# Side-chain swaps in a nanobody against a RelE/ParE family toxin

The target was a type II toxin-antitoxin system RelE/ParE family toxin from Enterobacteriaceae.

Target sequence: MRIIKLMPKANEDLEGIWYYSYHHFGEPQADRYVEHLSDVLQILSNNNIGTPRSELGEGIFVLPFERHVIYFLQSPGEIIVIRILNQNQDATRHLHWS

Starting nanobody, numbered sequentially along the chain: EVQLVESGGGLVQPGRSLTLSCAASGFSILYGISGWYRQAPGKQRELVAAIAVGRTEYADSVKGRFTISRDNAKNSIYLQMNSLRPEDTALYYCALSETVSAPSLDVDYAYWGQGTQVTVSS

Predicted complex (target, then binder):
């Protein structure tokens, strides 16, 4: 089981997704999205899954989740989520390491 | 800037209840691990309760009496403290972590509030 951390930009991405759902579909639907993502992150913490996407940056892996893609780095014991972007967004334009 | 503002502390008699609140700004609580810590004079700061998505942890000394919760829409976390005892007297701090999953919720916390005093005395 690996520790999962969100970079600040990923925290912002998730907040934006939650508020979009909250305003368009209400709080129960927004909270269900939070629960579903938490389940996916738990699976990721326990399994070596995701697809390498080295063209986006050294060590970057991706994992699709509903209408979004989770971008992350992984090492022994730790996963760092960089961004969570809509599947229609251009990843090269949105990835920022700091 | 990330800010945590605790409130709800006070002086109460043993056996009574208090609810502590922590309002966060500049950082979303939706996925991160959040916690309440306390520190009595002359003692080390200790974890009281922590919450993550689908999971809570409590110190043994407060299990059954304290309940941690959160309100995602208000970006706030709460500590309901029932059946208060003199040994619960302490300065209570709210804390947020960038960690979202870990074997224990007693993790490294990046952001801390200024604290709210709880005093339980006859």
């Amino acid at each position: 089981m690996r520790i999962i951390k969100l970079m600040p930009k990923a925290n912002e991405d998730l907040e934006g997704i939650w508020y979009y759902s909250y305003h368009h579909f209400g709080e129960p639907q927004a909270d269900r999205y939070v629960e579903h993502l938490s389940d996916v992150l738990q699976i990721l913490s326990n399994n070596n899954i995701g697809t390498p996407r080295s063209e986006l940056g050294e060590g970057i892996f991706v994992l699709p989740f509903e209408r979004h893609v989770i971008y992350f780095l992984q090492s022994p014991g730790e996963i760092i989520v960089i961004r969570i972007l809509n599947q229609n967004q251009d990843a090269t334009r949105h990835l920022h390491w700091s | 800037e990330v800010q945590l503002v605790e409130s709800g502390g006070g002086l109460v008699q043993p056996g009574r209840s208090l609810t502590l609140s922590c309002a966060a700004s500049g950082f979303s609580i939706l996925y991160g691990i959040s916690g309440w810590y306390r520190q009595a004079p002359g003692k080390q700061r200790e974890l009281v309760a922590a919450i993550a998505v689908g999971r809570t942890e409590y110190a043994d000394s407060v299990k059954g009496r304290f309940t941690i919760s959160r309100d995602n829409a208000k970006n706030s976390i709460y500590l309901q403290m029932n059946s208060l005892r003199p040994e619960d007297t302490a300065l209570y701090y709210c804390a947020l972590s960038e960690t979202v999953s870990a074997p224990s919720l007693d993790v490294d916390y990046a952001y801390w509030g200024q604290g709210t005093q709880v005093t339980v005395s006859s």

All structures and binding changes described here were computed predictions, not measurements.

## Y31L

Y31L, compared with the starting nanobody, was predicted to enhance affinity greatly. In the binder's CDR1, Tyr31 had rested against target Leu14, Val34 and Leu37. Leucine kept Leu14 and Leu37 and traded Val34 for Leu6 and Ser38, while binder Leu30 picked up target Leu14 and Val34. A smaller, nonpolar side chain probably let the loop settle into this largely hydrophobic patch. The variant became the current lead.

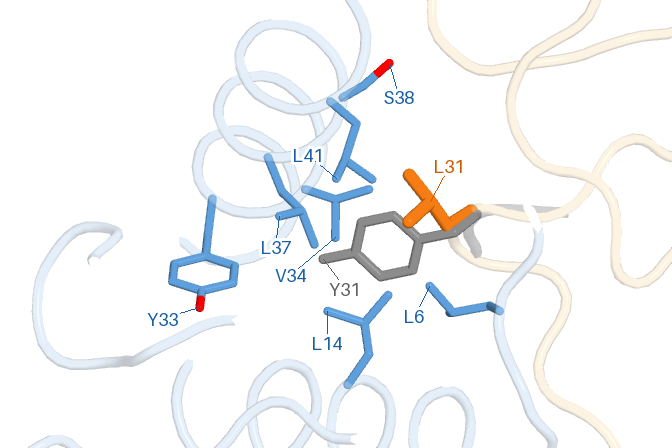
Y31L, with the old side chain gray, the new one orange, and target residues including Leu6, Leu14, Val34 and Leu37 blue. Throughout, dashed lines are the polar contacts of just the one model drawn; the discussion ignores those that don't recur across predictions.

## P103E

The P103E form was modelled to grip the target about as tightly as the current lead. Pro103, in CDR3, had only grazed target Met1 and Ile3, and glutamate grazed Met1 alone. With so little contact, a charge apparently made little difference. Proline stayed.

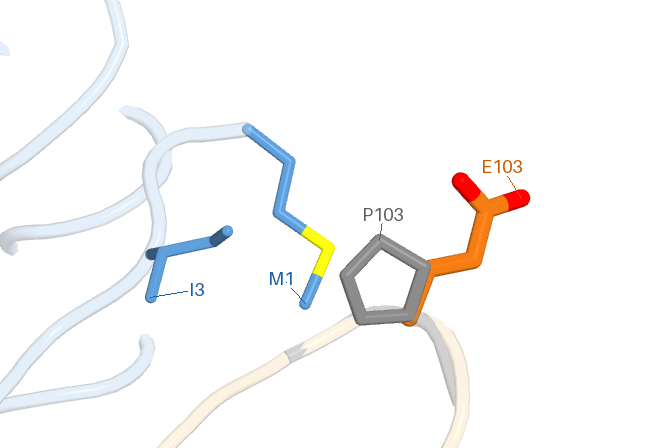
P103E beside target Met1 and Ile3.

## T99L

Following T99L, the nanobody was expected to bind more weakly than the current lead. Thr99 of CDR3 had lightly brushed target Ile3, Ile4 and Lys5. Leucine leaned on Lys5, and binder Glu98 gained a salt bridge to that lysine, but binder Ser101 lost its backbone hydrogen bond and packing with target Ile4. Disturbing the pairing with the target's strand may have outweighed the gains, and the swap was dropped.

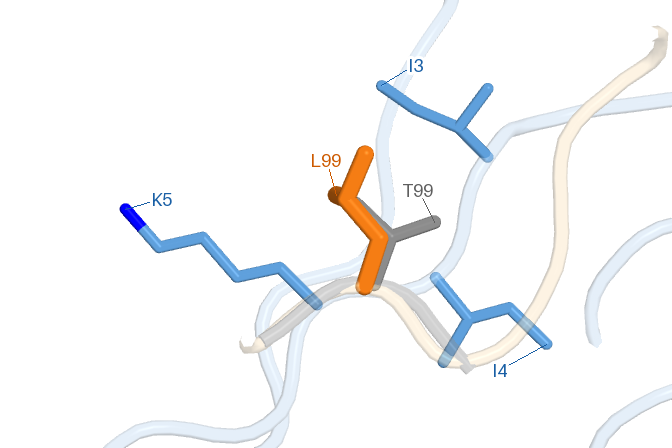
T99L along target Ile3, Ile4 and Lys5.

## V100I

For V100I, predicted binding was lower than for the current lead. Like valine, isoleucine at this CDR3 position lay against target Ile4 and hydrogen-bonded to its backbone. It also reached target Leu41, and binder Leu31 gained target Val34. These added contacts did not explain the decline. Valine was retained.

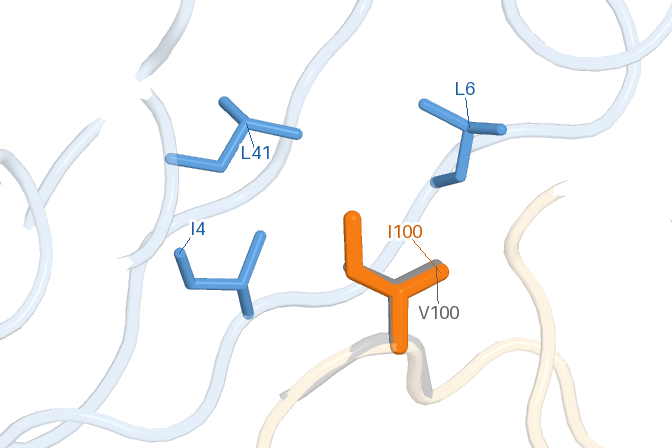
V100I near target Ile4, Leu6 and Leu41.

## S28D

The binder bearing S28D was computed to engage the target far less tightly than the current lead did. Ser28 of CDR1 had made a backbone hydrogen bond to target Asn11 and sat against target Glu15. The variant could not be placed reliably on the target, so its contacts were unknown, but repulsion between aspartate and Glu15 was a plausible cause. Serine stayed.

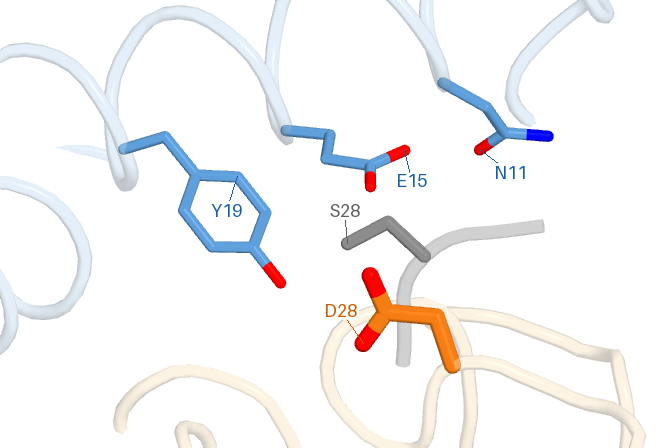
S28D with target Asn11, Glu15 and Tyr19.

## T99S

For the T99S variant, the interface was predicted to bind far worse than that of the current lead. Serine skimmed target Ile3, Ile4 and Lys5 just as threonine had, so the contacts offered no explanation. Threonine's branched beta carbon favors an extended backbone, and both serine and leucine lack that branch, so it may have helped hold CDR3 in a strand-like shape. The swap was discarded.

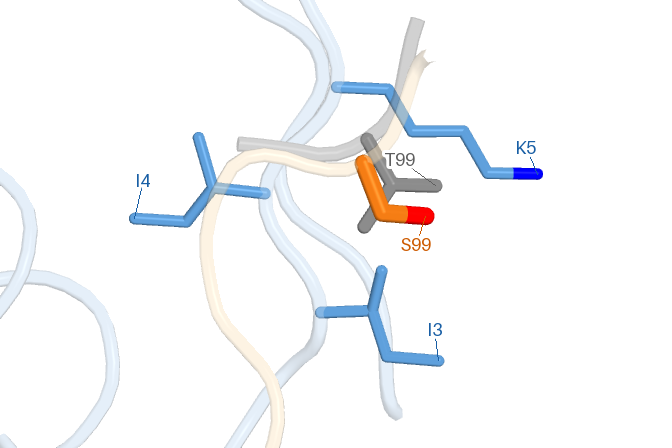
T99S next to target Ile3, Ile4 and Lys5.

## L31I

L31I was predicted to roughly preserve the affinity of the current lead. Isoleucine kept leucine's contacts with target Leu14, Leu37 and Ser38 and exchanged Leu6 for Val34, which binder Leu30 no longer touched. The patch seemed to accept either shape of a medium-sized aliphatic side chain. Leucine remained in place.

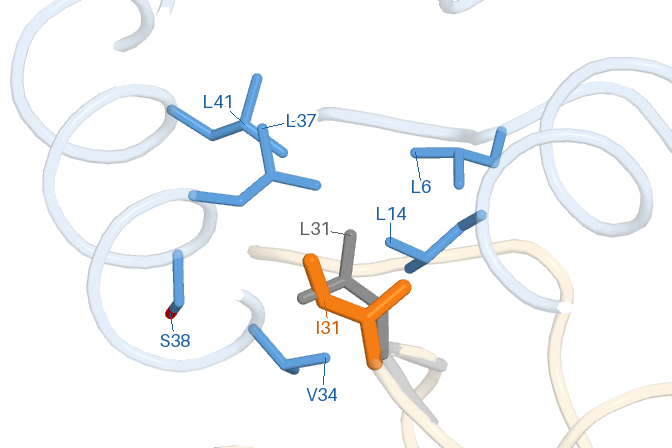
L31I among target Leu6, Leu14, Val34, Leu37 and Ser38.

## F27N

The F27N form was modelled to hold the target less tightly than the current lead. Phe27, in CDR1, had rested on target Asn11. Asparagine hydrogen-bonded to that residue instead, binder Ser28 gained a hydrogen bond to it, and binder Leu31 reached target Val34. Polar groups must shed water to pair up, so the new bonds may not have repaid the loss of the ring. Phenylalanine was kept.

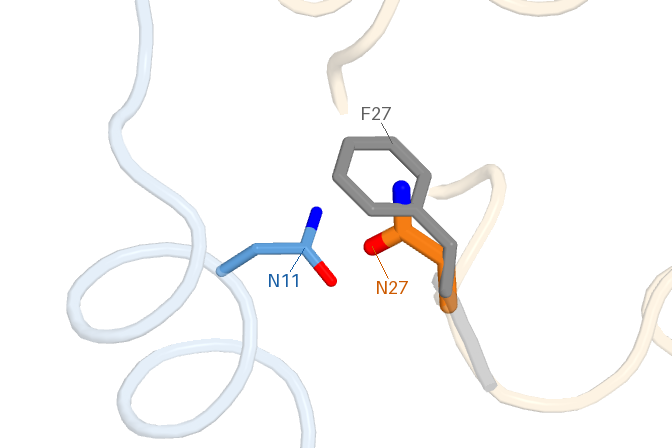
F27N beside target Asn11.

## L31D

Following L31D, the nanobody was expected to bind much more weakly than the current lead. Binder Leu31 had nestled among target Leu6, Leu14, Leu37 and Ser38, whereas the aspartate variant gave no dependable bound arrangement. Burying a charge among those leucines was probably too costly, and the swap was not carried forward.

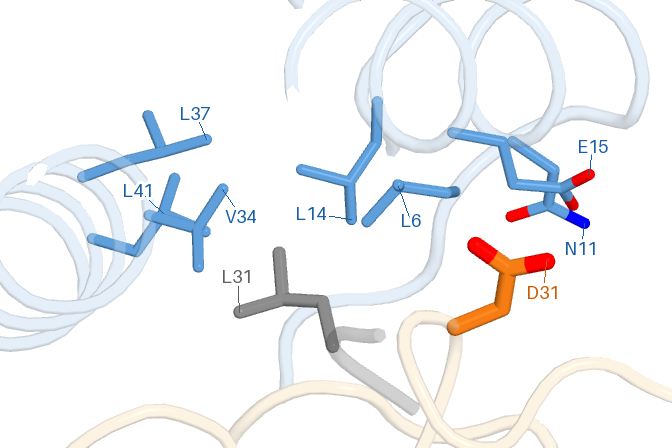
L31D with target residues including Leu6, Leu14, Val34 and Leu37.

## E98Y

For E98Y, computed binding was higher than for the current lead. Glu98 of CDR3 had contributed a backbone hydrogen bond with target Leu6. Tyrosine preserved it and added packing against target Leu6, Pro8 and Asn11, although binder Phe27 lost its close contact with Asn11. The broad ring likely covered surface that glutamate had left unused. This variant, carrying Y31L and E98Y, became the current lead.

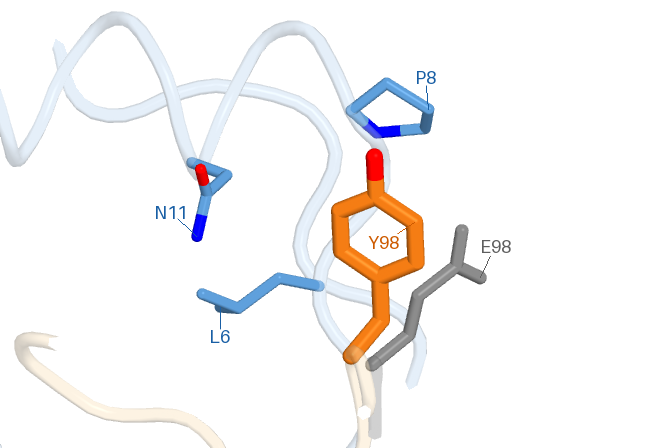
E98Y near target Leu6, Pro8 and Asn11.

## F27P

The binder bearing F27P was predicted to engage the target far less tightly than the current lead did. Phe27 by then only grazed target Asn11, and the proline variant could not be positioned with confidence. Losing so faint a contact hardly explained the drop. Given the result with asparagine, phenylalanine may have supported the shape of CDR1, which proline's constrained backbone could have distorted further. The swap was rejected.

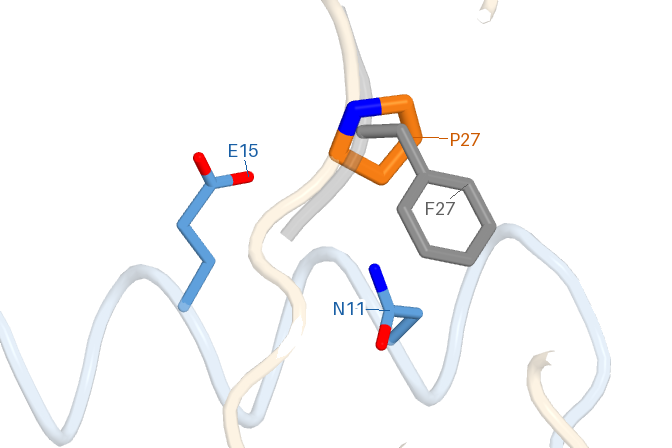
F27P with target Asn11 and Glu15.

## Y98S

The Y98S variant was modelled to bind worse than the current lead. Serine maintained the backbone hydrogen bond with target Leu6 but gave up tyrosine's packing against Leu6, Pro8 and Asn11, while binder Phe27 returned to Asn11. Since glutamate, tyrosine and serine all made the backbone bond, tyrosine's advantage appeared to come from its ring. Tyrosine stayed.

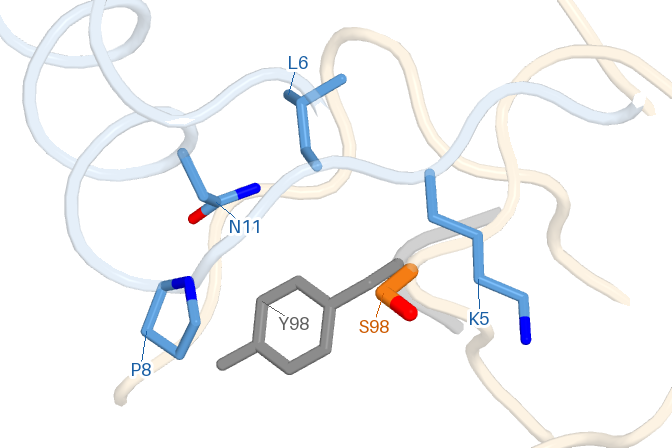
Y98S alongside target Lys5, Leu6, Pro8 and Asn11.

## L31F

L31F, compared with the current lead, was predicted to reduce affinity. Phenylalanine kept all of leucine's partners and added target Val34 and Leu41, but binder Leu30 lost target Val34 and binder Tyr98 lost its packing against target Leu6. As with the original tyrosine, an aromatic ring here may have taken up room at its neighbors' expense. Leucine was retained.

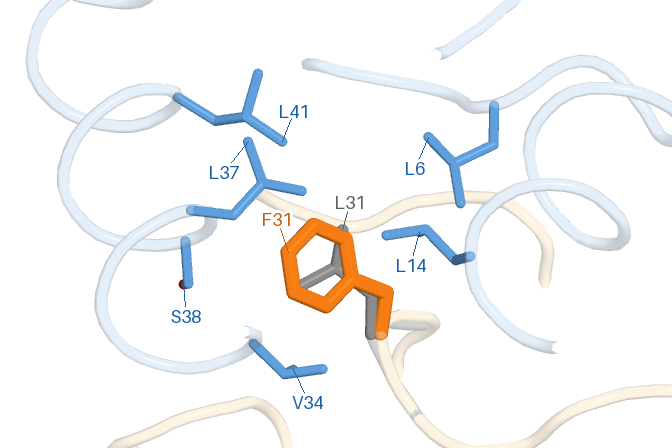
L31F among target Leu6, Leu14, Val34, Leu37, Ser38 and Leu41.

## S101W

The S101W form was expected to grip the target about as tightly as the current lead. Ser101 of CDR3 had touched target Ile4, paired with its backbone and hydrogen-bonded to target Gln42. Tryptophan kept the Ile4 interactions and spread across target Met1, Arg2 and Gln42, without the bond to Gln42. Packing on this rather polar edge perhaps only offset the lost bond, and the swap was not adopted.

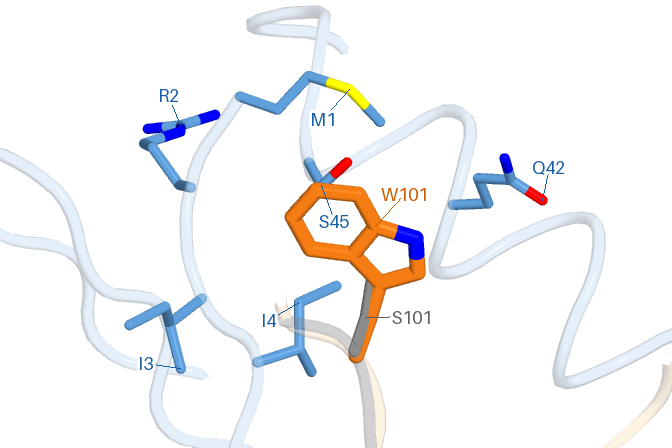
S101W near target Met1, Arg2, Ile4 and Gln42.

## T99R

Following T99R, the nanobody was computed to bind more weakly than the current lead. Arginine pressed against target Ile3 and Lys5, which threonine had merely brushed, and brought its positive charge close to the lysine's. Binder Ser101 lost its interactions with target Ile4 and Gln42. Repulsion may have contributed, but uncharged leucine had also dislodged Ser101, again suggesting a role for threonine in shaping the loop. Threonine stayed.

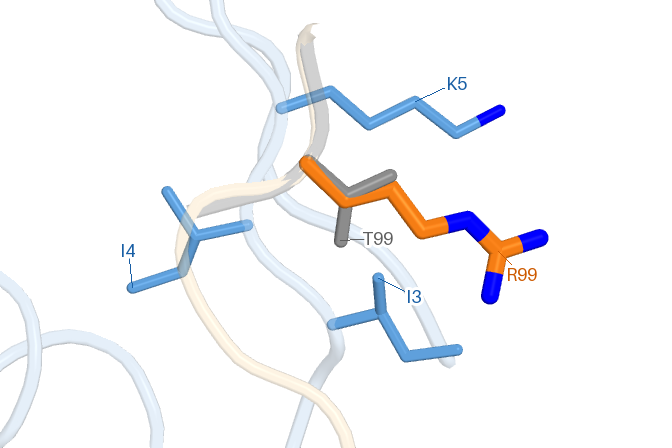
T99R along target Ile3, Ile4 and Lys5.

## S101I

For S101I, predicted binding was higher than for the current lead. Isoleucine kept the backbone bond and packing with target Ile4, replaced the hydrogen bond to target Gln42 with packing, and reached target Leu41. Binder Pro103 settled against target Met1, while binder Leu30 lost target Val34. Hydrophobic contact with Leu41, which neither serine nor tryptophan made from this position, may have supplied the gain. The swap was kept.

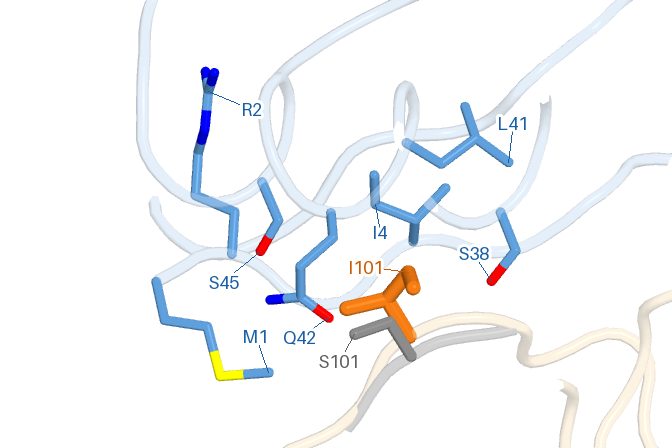
S101I with target residues including Met1, Ile4, Leu41 and Gln42.

## Y31L, E98Y and S101I together

The best design overall carried these three swaps and was predicted to bind far better than the starting nanobody, with a confidently modelled interface.

Final sequence: EVQLVESGGGLVQPGRSLTLSCAASGFSILLGISGWYRQAPGKQRELVAAIAVGRTEYADSVKGRFTISRDNAKNSIYLQMNSLRPEDTALYYCALSYTVIAPSLDVDYAYWGQGTQVTVSS

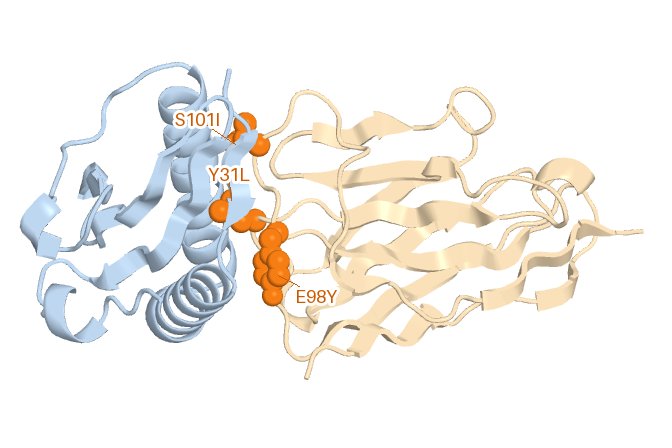
The final complex, with the target pale blue, the binder pale orange, and binder Leu31, Tyr98 and Ile101 as orange spheres.

## What the predictions favored

In CDR1, the predictions favored leucine or isoleucine at position 31, facing target Leu14 and Leu37, together with Phe27 and Ser28. In CDR3, they favored backbone pairing of positions 98, 100 and 101 with target Leu6 and Ile4. The preferred side chains there were an aromatic tyrosine at 98, threonine at 99, a compact valine at 100 and a hydrophobic isoleucine at 101.

They argued against aromatic rings or aspartate at binder position 31, an acid at 28 next to target Glu15, asparagine or proline at 27, and replacing Thr99, despite its faint contacts. Added contacts alone did not ensure stronger predicted binding, particularly when the strand pairing suffered.